# An antibody Fv against a terminal repeat-encoded protein

A glutamate on a helix of this terminal repeat-encoded protein sits in a cluster of arginine and tyrosine side chains from the antibody's light chain. Nearby, the heavy chain covers a more hydrophobic surface. Every structure and every effect on binding described here is predicted by computation, not measured.

Target sequence: MIILNYTKEKEMITMTKTIKQLESQLESLERKSDEELANGYYDRFERTCAQIRELDLQIELKKNSETV

Starting Fv: VH: QVQLVQSGAEVKKPGSSVKVSCKASGGTIRNYAIGWVRQAPGQGLEWVGSVIPIPGFPNYARKFQGRVTITADKSSNIAYMELTSLRFEDTAVYYCARGLQQQQGGLIFISSHAFDVWGQGTTVTVSS VL: QSALTQPPSASGSPGQSVTISCTGTYNFTIRRRYLSWYQQHAGKVPKLMIFEASKRPSGVPDRFSGSKSGNTASLTVSGLQAEDEADYYCSSRGSSAFGVVFGGGTKLTVL

A model of the two together, with the target as the first chain:
């Protein structure tokens, strides 16, 4: 129940953001991953890369739903 | 001066596999992204995939997912690309390339998208 | 078809300037941080000319310049020389997959 509510709340927040806001968030995660790799924080780097892939997918889905 | 030297040309039958090597000399691959880019005859450049040798993090183009494996052996300073289930349209020159590095704030940043050193290319011909 | 669209050809006379465009399709946002340009002479390996939209690697002459406006990247070659005759490719990070996308290439002819 709590896990389902958290997931639904996260999806709702993503749906209310503009594509530009999501792309800015993506850029921030990409900078974070670059710094993690440069510092040798490989576990953090891999987790951040997973977040990047998920956000990249969400942006693609939103673009497709809004495309003419 | 770093050079990337690739293994020699290959002639393969459809359905077989090929493994191309890429050895760095005059430098190391440990702290660089190694990308693989192919070019079919008379065609443009196409990214196949990349690997960051530490921590060993590969990424592949969607069209190659499931058929390609990109690895790096940091101790021998050699990167590899293996492509399986070869088709006629896989005939191309396959390049390895090294991502550039930039220093900023006392750290060394590795690019996985801007390739500043290229191997000589390996021609892979798929024919019956 | 690539997510980065380039004209198939461009031309100019010696000493002139030529601009080669690279436009992301409606699903592909070109981001300055990941935008690169490569030069490839016939039978040769690609050479990195521009990265991060406008930066030149060491050894690339300043008559090669890059810029980005909206979803269109531009490579400008000023003071054209015969040796600038080559294929030119833009590249950027893929938005639907973590990776690299190349444009289709532009053949530059020096008249």
């Amino acid at each position: 129940m709590i896990i389902l509510n958290y997931t639904k709340e996260k999806e709702m927040i993503t749906m209310t953001k503009t594509i530009k806001q999501l792309e800015s968030q993506l850029e921030s995660l990409e900078r974070k991953s670059d710094e993690e790799l440069a510092n040798g924080y490989y576990d953090r780097f891999e987790r951040t890369c997973a977040q990047i892939r998920e956000l990249d997918l969400q942006i693609e889905l939103k673009k497709n739903s809004e495309t003419v | 001066q770093v050079q990337l030297v690739q293994s020699g040309a290959e002639v393969k039958k459809p359905g077989s596999s090929v493994k191309v090597s890429c050895k760095a000399s005059g430098g190391t691959i440990r702290n660089y992204a190694i990308g693989w880019v192919r070019q079919a005859p008379g065609q443009g450049l196409e990214w196949v995939g990349s690997v960051i040798p530490i921590p060993g993090f590969p990424n592949y183009a969607r069209k190659f997912q499931g058929r390609v494996t990109i690895t790096a052996d940091k101790s021998s300073n050699i990167a590899y690309m293996e492509l399986t289930s070869l088709r006629f349209e896989d005939t191309a020159v396959y390049y390895c390339a090294r991502g550039l590095q930039q220093q900023q704030g006392g750290l060394i940043f590795i690019s996985s998208h801007a390739f500043d050193v290229w191997g000589q290319g390996t021609t892979v011909t798929v024919s019956s | 078809q690539s997510a980065l669209t380039q004209p198939p050809s461009a031309s100019g006379s010696p000493g002139q300037s030529v601009t080669i465009s690279c436009t992301g399709t409606y699903n592909f946002t070109i981001r300055r941080r990941y935008l690169s340009w490569y030069q490839q002479h016939a039978g040769k390996v690609p050479k990195l000319m521009i990265f991060e939209a406008s930066k030149r690697p060491s050894g690339v002459p300043d008559r090669f310049s890059g810029s980005k406006s909206g979803n269109t990247a531009s490579l400008t070659v000023s003071g054209l020389q015969a040796e600038d005759e080559a294929d030119y490719y833009c590249s950027s990070r893929g938005s639907s997959a973590f990776g690299v996308v190349f444009g289709g290439g532009t053949k530059l002819t020096v008249l």

That glutamate is the target's Glu30. Antibody residues are labelled heavy or light and numbered sequentially along each chain. Each design makes one substitution in the parent, the best design up to that point, and is compared with it.

## The light chain at the charged surface

The first design is light Arg33His, in CDR-L1. The arginine forms a salt bridge with the target's Asp34 and lies against the target's Arg31, despite their like charges. Predicted affinity decreases sharply, and the variant cannot be placed reliably on the target. Histidine is shorter and mostly neutral, so losing the salt bridge probably outweighs any relief from repulsion.

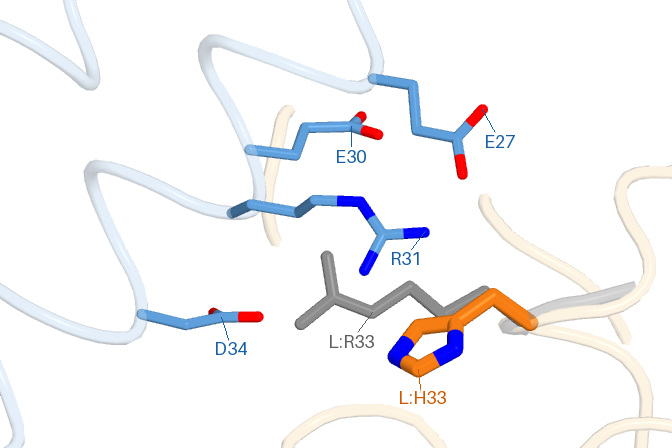
Light Arg33His laid onto the parent's pose near target Glu27, Glu30, Arg31 and Asp34, with the old side chain gray, the new one orange and target residues blue. Here and below, any dashes link polar atoms that lie close in one sampled model; a bond that most other predictions lack is treated as absent in the text.

Light Arg93Tyr replaces a CDR-L3 arginine that pairs with the target's Glu30. The substitution is predicted to be severely damaging, and no dependable model of the complex emerges. Tyrosine can donate a hydrogen bond, but it lacks the positive charge that this carboxylate seems to need.

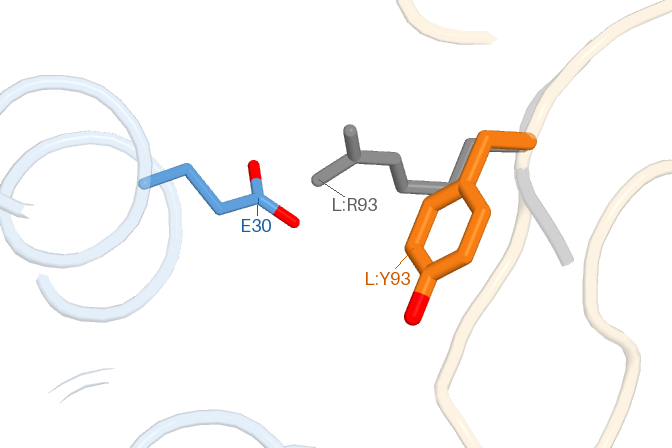
Light Arg93Tyr laid onto the parent's pose beside target Glu30.

In the same loop, light Ser96Leu alters a residue that only grazes the target's Asp56. Predicted affinity decreases, and the binding position becomes uncertain. So faint a contact explains little, though a larger, greasy side chain may sit poorly beside an acidic surface.

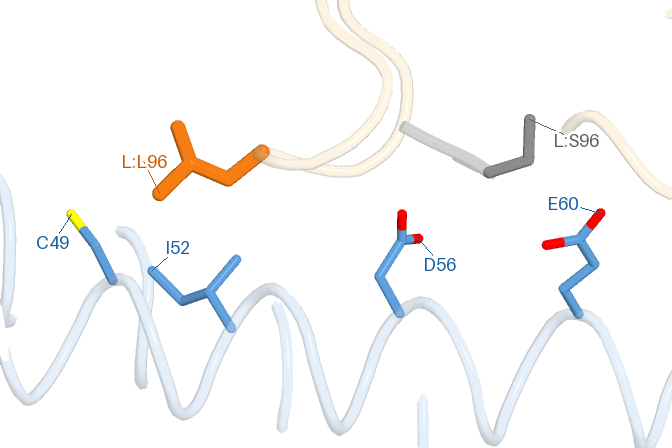
Light Ser96Leu laid onto the parent's pose near target Cys49, Ile52, Asp56 and Glu60.

Light Tyr34Leu changes a CDR-L1 tyrosine that both rests against the target's Glu30 and hydrogen-bonds to it. This design is predicted to be damaging and yields no trustworthy pose. Leucine has neither the hydroxyl nor the flat ring, and either loss could be responsible.

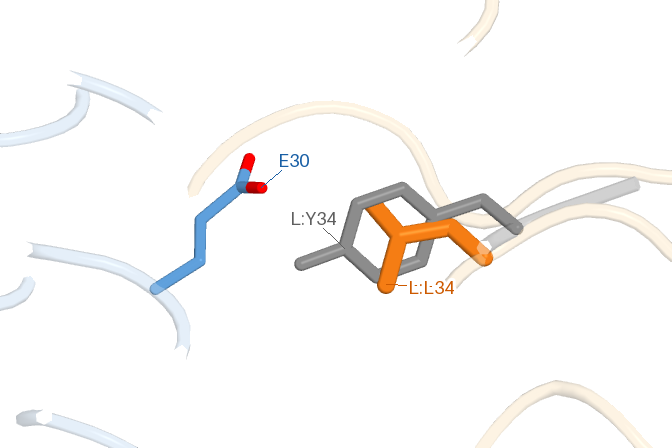
Light Tyr34Leu beside target Glu30.

## CDR-H2 and the aromatic patch

Heavy Phe57Tyr adds a hydroxyl to a ring that nestles against the target's Phe45, Cys49 and Arg53. The result is a large decrease in predicted affinity, with the Fv's placement left in doubt. The hydroxyl may crowd the patch or be buried without a hydrogen-bonding partner.

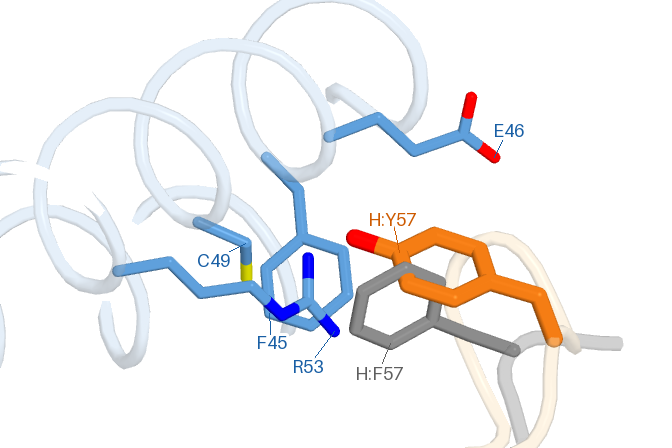
Heavy Phe57Tyr laid onto the parent's pose near target Phe45, Glu46, Cys49 and Arg53.

Heavy Ile54 leans on the target's Tyr42, and heavy Ile54Leu swaps it for its isomer. Predicted affinity decreases, and the modelled complex is too uncertain to show new contacts. Size and hydrophobicity hardly change, which suggests that isoleucine's branch near the backbone helps the fit or the shape of the loop.

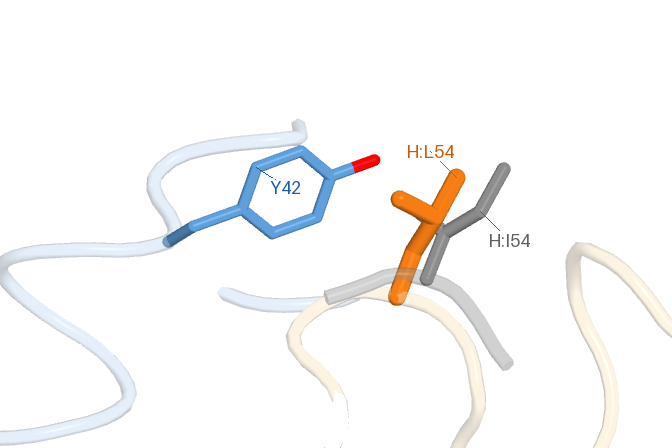
Heavy Ile54Leu beside target Tyr42.

## The salt bridges to target Glu30 and Asp34

Light Arg93Lys offers a different positive group in place of the arginine paired with the target's Glu30. It is predicted to be damaging, though less so than tyrosine, and gives no reliable pose. Charge apparently helps but is not enough: lysine lacks arginine's reach and its flat guanidinium group, which can engage both oxygens of a carboxylate.

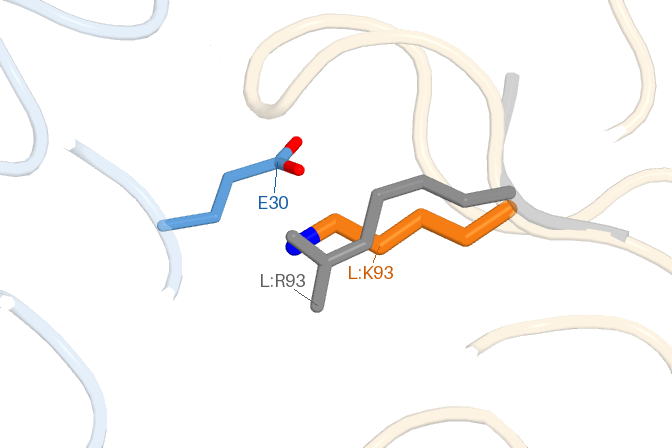
Light Arg93Lys laid onto the parent's pose beside target Glu30.

Light Arg93Glu reverses the charge on the antibody's side of the same salt bridge. Predicted affinity decreases steeply, again without a credible pose. An acid facing the target's Glu30 would be expected to repel it. At this position, then, the predictions favor arginine, followed by lysine, with the neutral and acidic replacements well behind the parent.

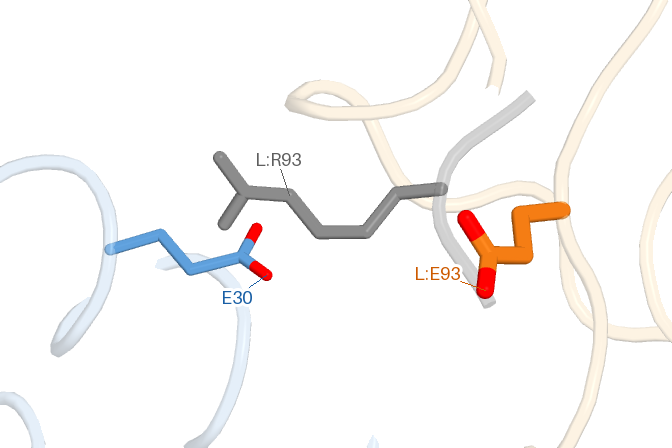
Light Arg93Glu beside target Glu30.

Light Arg33Gln puts a neutral, polar side chain where arginine pairs with the target's Asp34 and adjoins the target's Arg31. The change is predicted to be highly damaging, and the Fv finds no well-defined position. As with histidine, the likely cost is the salt bridge. The starting Fv remains the parent.

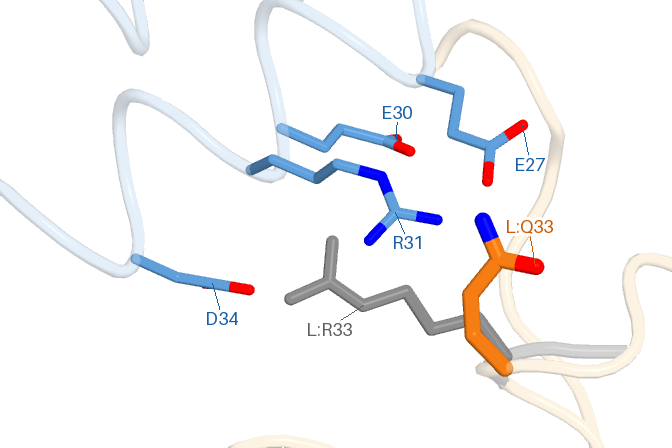
Light Arg33Gln laid onto the parent's pose near target Glu27, Glu30, Arg31 and Asp34.

## CDR-L3 and CDR-L1 around the site

Light Ala97His enlarges a CDR-L3 residue that has no consistent contact with the target. Predicted affinity increases greatly, and this design becomes the parent. The histidine itself only brushes the target's Asp56, but a new salt bridge appears between heavy Arg62, in the framework, and the target's Glu60. The benefit may therefore be indirect, through a shift in how the Fv sits.

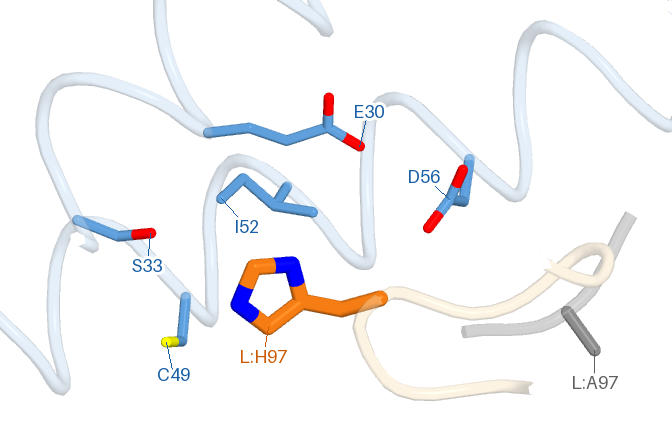
Light Ala97His, with the previous parent laid onto the new pose, near target Glu30, Ser33, Cys49, Ile52 and Asp56.

With light His97 in place, light Ser96Ile changes its neighbor, still in only faint contact with the target's Asp56. The substitution is predicted to be strongly damaging, and the pose cannot be established. Like leucine, isoleucine adds bulk and removes a hydroxyl, and the loop may depend on a small residue here.

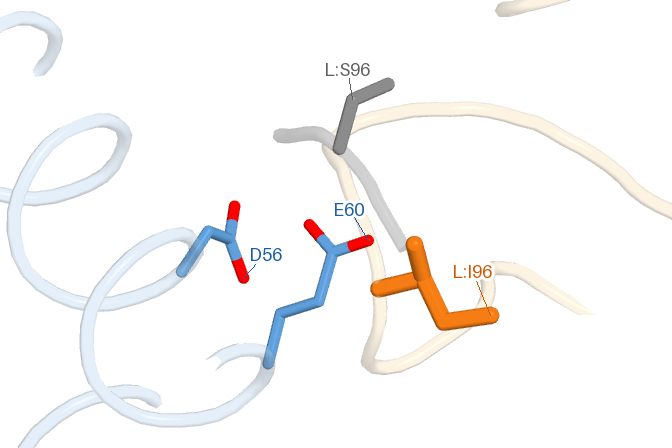
Light Ser96Ile laid onto the parent's pose near target Asp56 and Glu60.

Light Phe28Leu shrinks a CDR-L1 side chain that makes no lasting contact with the target. Predicted affinity decreases by a wide margin, and no convincing complex is modelled. Target contacts do not explain this. The ring may support the loop that carries light Arg31, Arg33 and Tyr34.

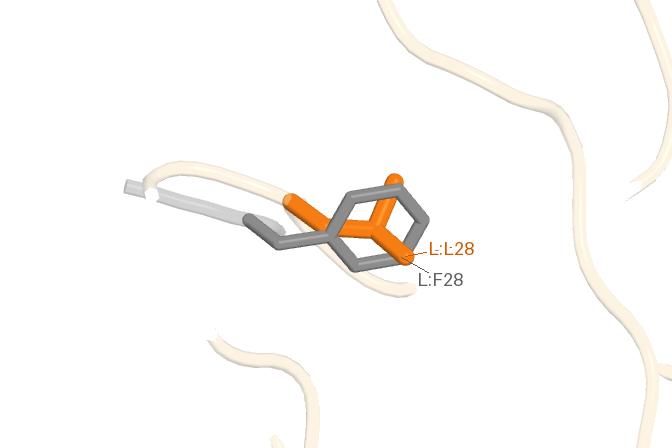
Light Phe28Leu laid onto the parent's pose, with no target residue close enough to draw.

Light Ser96Arg places a positive charge where serine skims the target's Asp56. This design is predicted to be very damaging. Yet the new arginine forms salt bridges with the target's Asp56 and Glu60, lies against its Asp56 and Leu57, and shares a backbone hydrogen bond with that aspartate. Meanwhile, light Arg93 loses a salt bridge to the target's Asp56 that it makes in the current parent.

The two arginines may compete, but that cannot account for the leucine and isoleucine results. A preference for a small side chain fits all three, and it shows that added contacts need not raise predicted affinity.

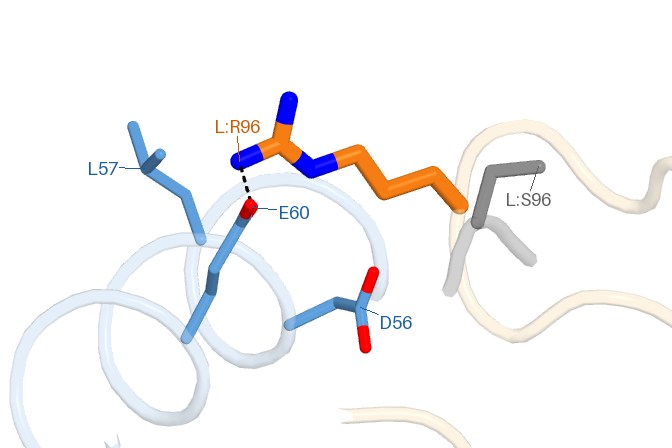
Light Ser96Arg near target Asp56, Leu57 and Glu60.

Light Thr29Arg alters a CDR-L1 threonine that hydrogen-bonds to the target's Glu23 and Lys63 in the starting design but only grazes the glutamate in the current parent. A large decrease in predicted affinity follows, with no secure pose. Arginine might pair with the target's Glu23, but it could also be repelled by the target's Lys63 or disturb an already arginine-rich loop.

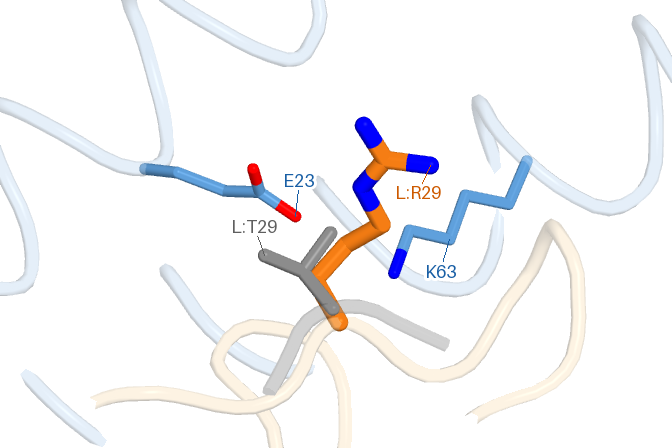
Light Thr29Arg laid onto the parent's pose near target Glu23 and Lys63.

Light His97Trp puts a larger ring in place of the histidine that brushes the target's Asp56. It is predicted to be badly damaging, so histidine stays. Tryptophan makes the same marginal contact, while the salt bridge from light Arg93 to the target's Asp56 disappears. Since both alanine and tryptophan fare much worse, histidine's intermediate size and polarity may be what suits this position.

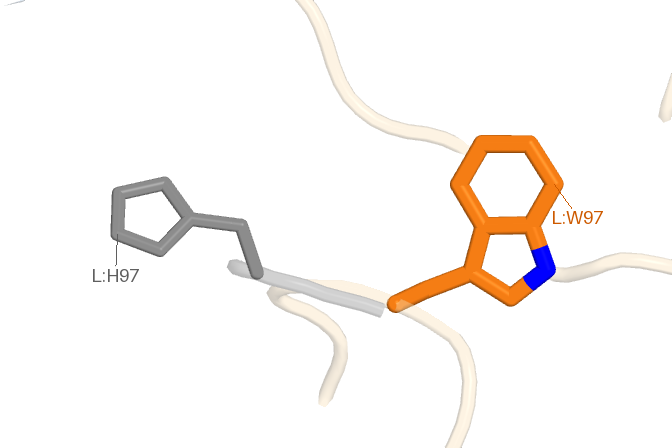
Light His97Trp, with the parent laid onto the new pose and no target residue close enough to draw.

## CDR-H3

Heavy Ser112Ala removes the hydroxyl from a residue with no steady hold on the target. The substitution is predicted to be advantageous and is carried forward. Alanine makes no steady target contact either, but light His97 now rests against the target's Glu30 and hydrogen-bonds to the target's Ser33. A subtle adjustment of CDR-H3 may let the neighboring CDR-L3 settle closer, although the contacts do not show how.

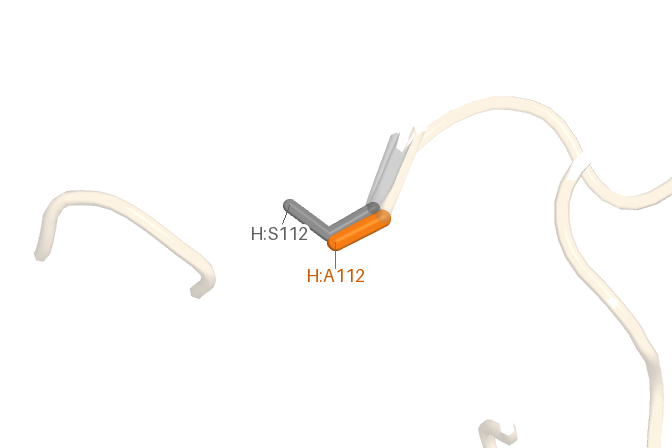
Heavy Ser112Ala, with no target residue close enough to draw.

## The interface as a whole

The best design combines light Ala97His with heavy Ser112Ala. Its predicted affinity is far higher than that of the starting Fv, and its interface is modelled with confidence.

Final Fv: VH: QVQLVQSGAEVKKPGSSVKVSCKASGGTIRNYAIGWVRQAPGQGLEWVGSVIPIPGFPNYARKFQGRVTITADKSSNIAYMELTSLRFEDTAVYYCARGLQQQQGGLIFISAHAFDVWGQGTTVTVSS VL: QSALTQPPSASGSPGQSVTISCTGTYNFTIRRRYLSWYQQHAGKVPKLMIFEASKRPSGVPDRFSGSKSGNTASLTVSGLQAEDEADYYCSSRGSSHFGVVFGGGTKLTVL

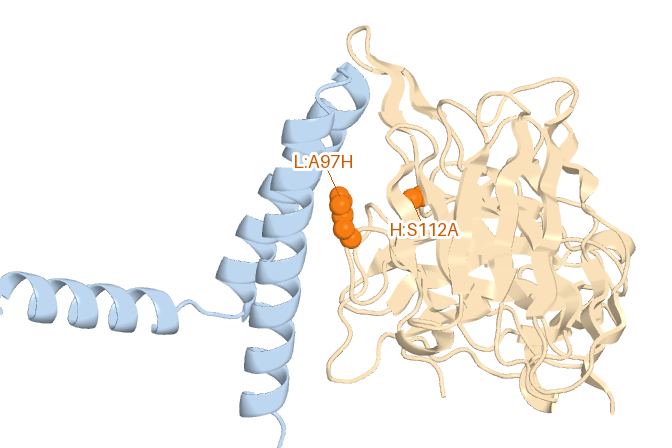
The final complex, with the target pale blue, the Fv pale orange and the side chains that differ from the start shown as orange spheres.

On the charged surface, the predictions favor arginine at light 93, which bridges to the target's Glu30 and Asp56, and at light 33, which pairs with the target's Asp34. They favor tyrosine at light 34 for its hydrogen bond and packing at the target's Glu30. Histidine is preferred at light 97, where it lies against the target's Glu30 and Ile52 and bonds to its Ser33. Light Arg31 and heavy Arg62, neither of them varied here, add salt bridges to the target's Glu30 and Glu60 respectively.

On the hydrophobic surface, the predictions favor isoleucine at heavy 54 against the target's Tyr42, and phenylalanine at heavy 57 against its Phe45, Glu46 and Cys49. Heavy Ile52, Pro55, Leu107, Phe109 and Ile110 and light Phe98 extend the packing, though no substitution tests them. Where direct contact is faint or absent, the preferred residues are serine at light 96, threonine at light 29, phenylalanine at light 28 and alanine at heavy 112.

The predictions argue against removing the positive charges at light 33 and 93, adding arginine at light 29 or 96 even with acids nearby, and enlarging light Ser96 or His97. In CDR-H2, they disfavor even close chemical relatives of heavy Ile54 and Phe57.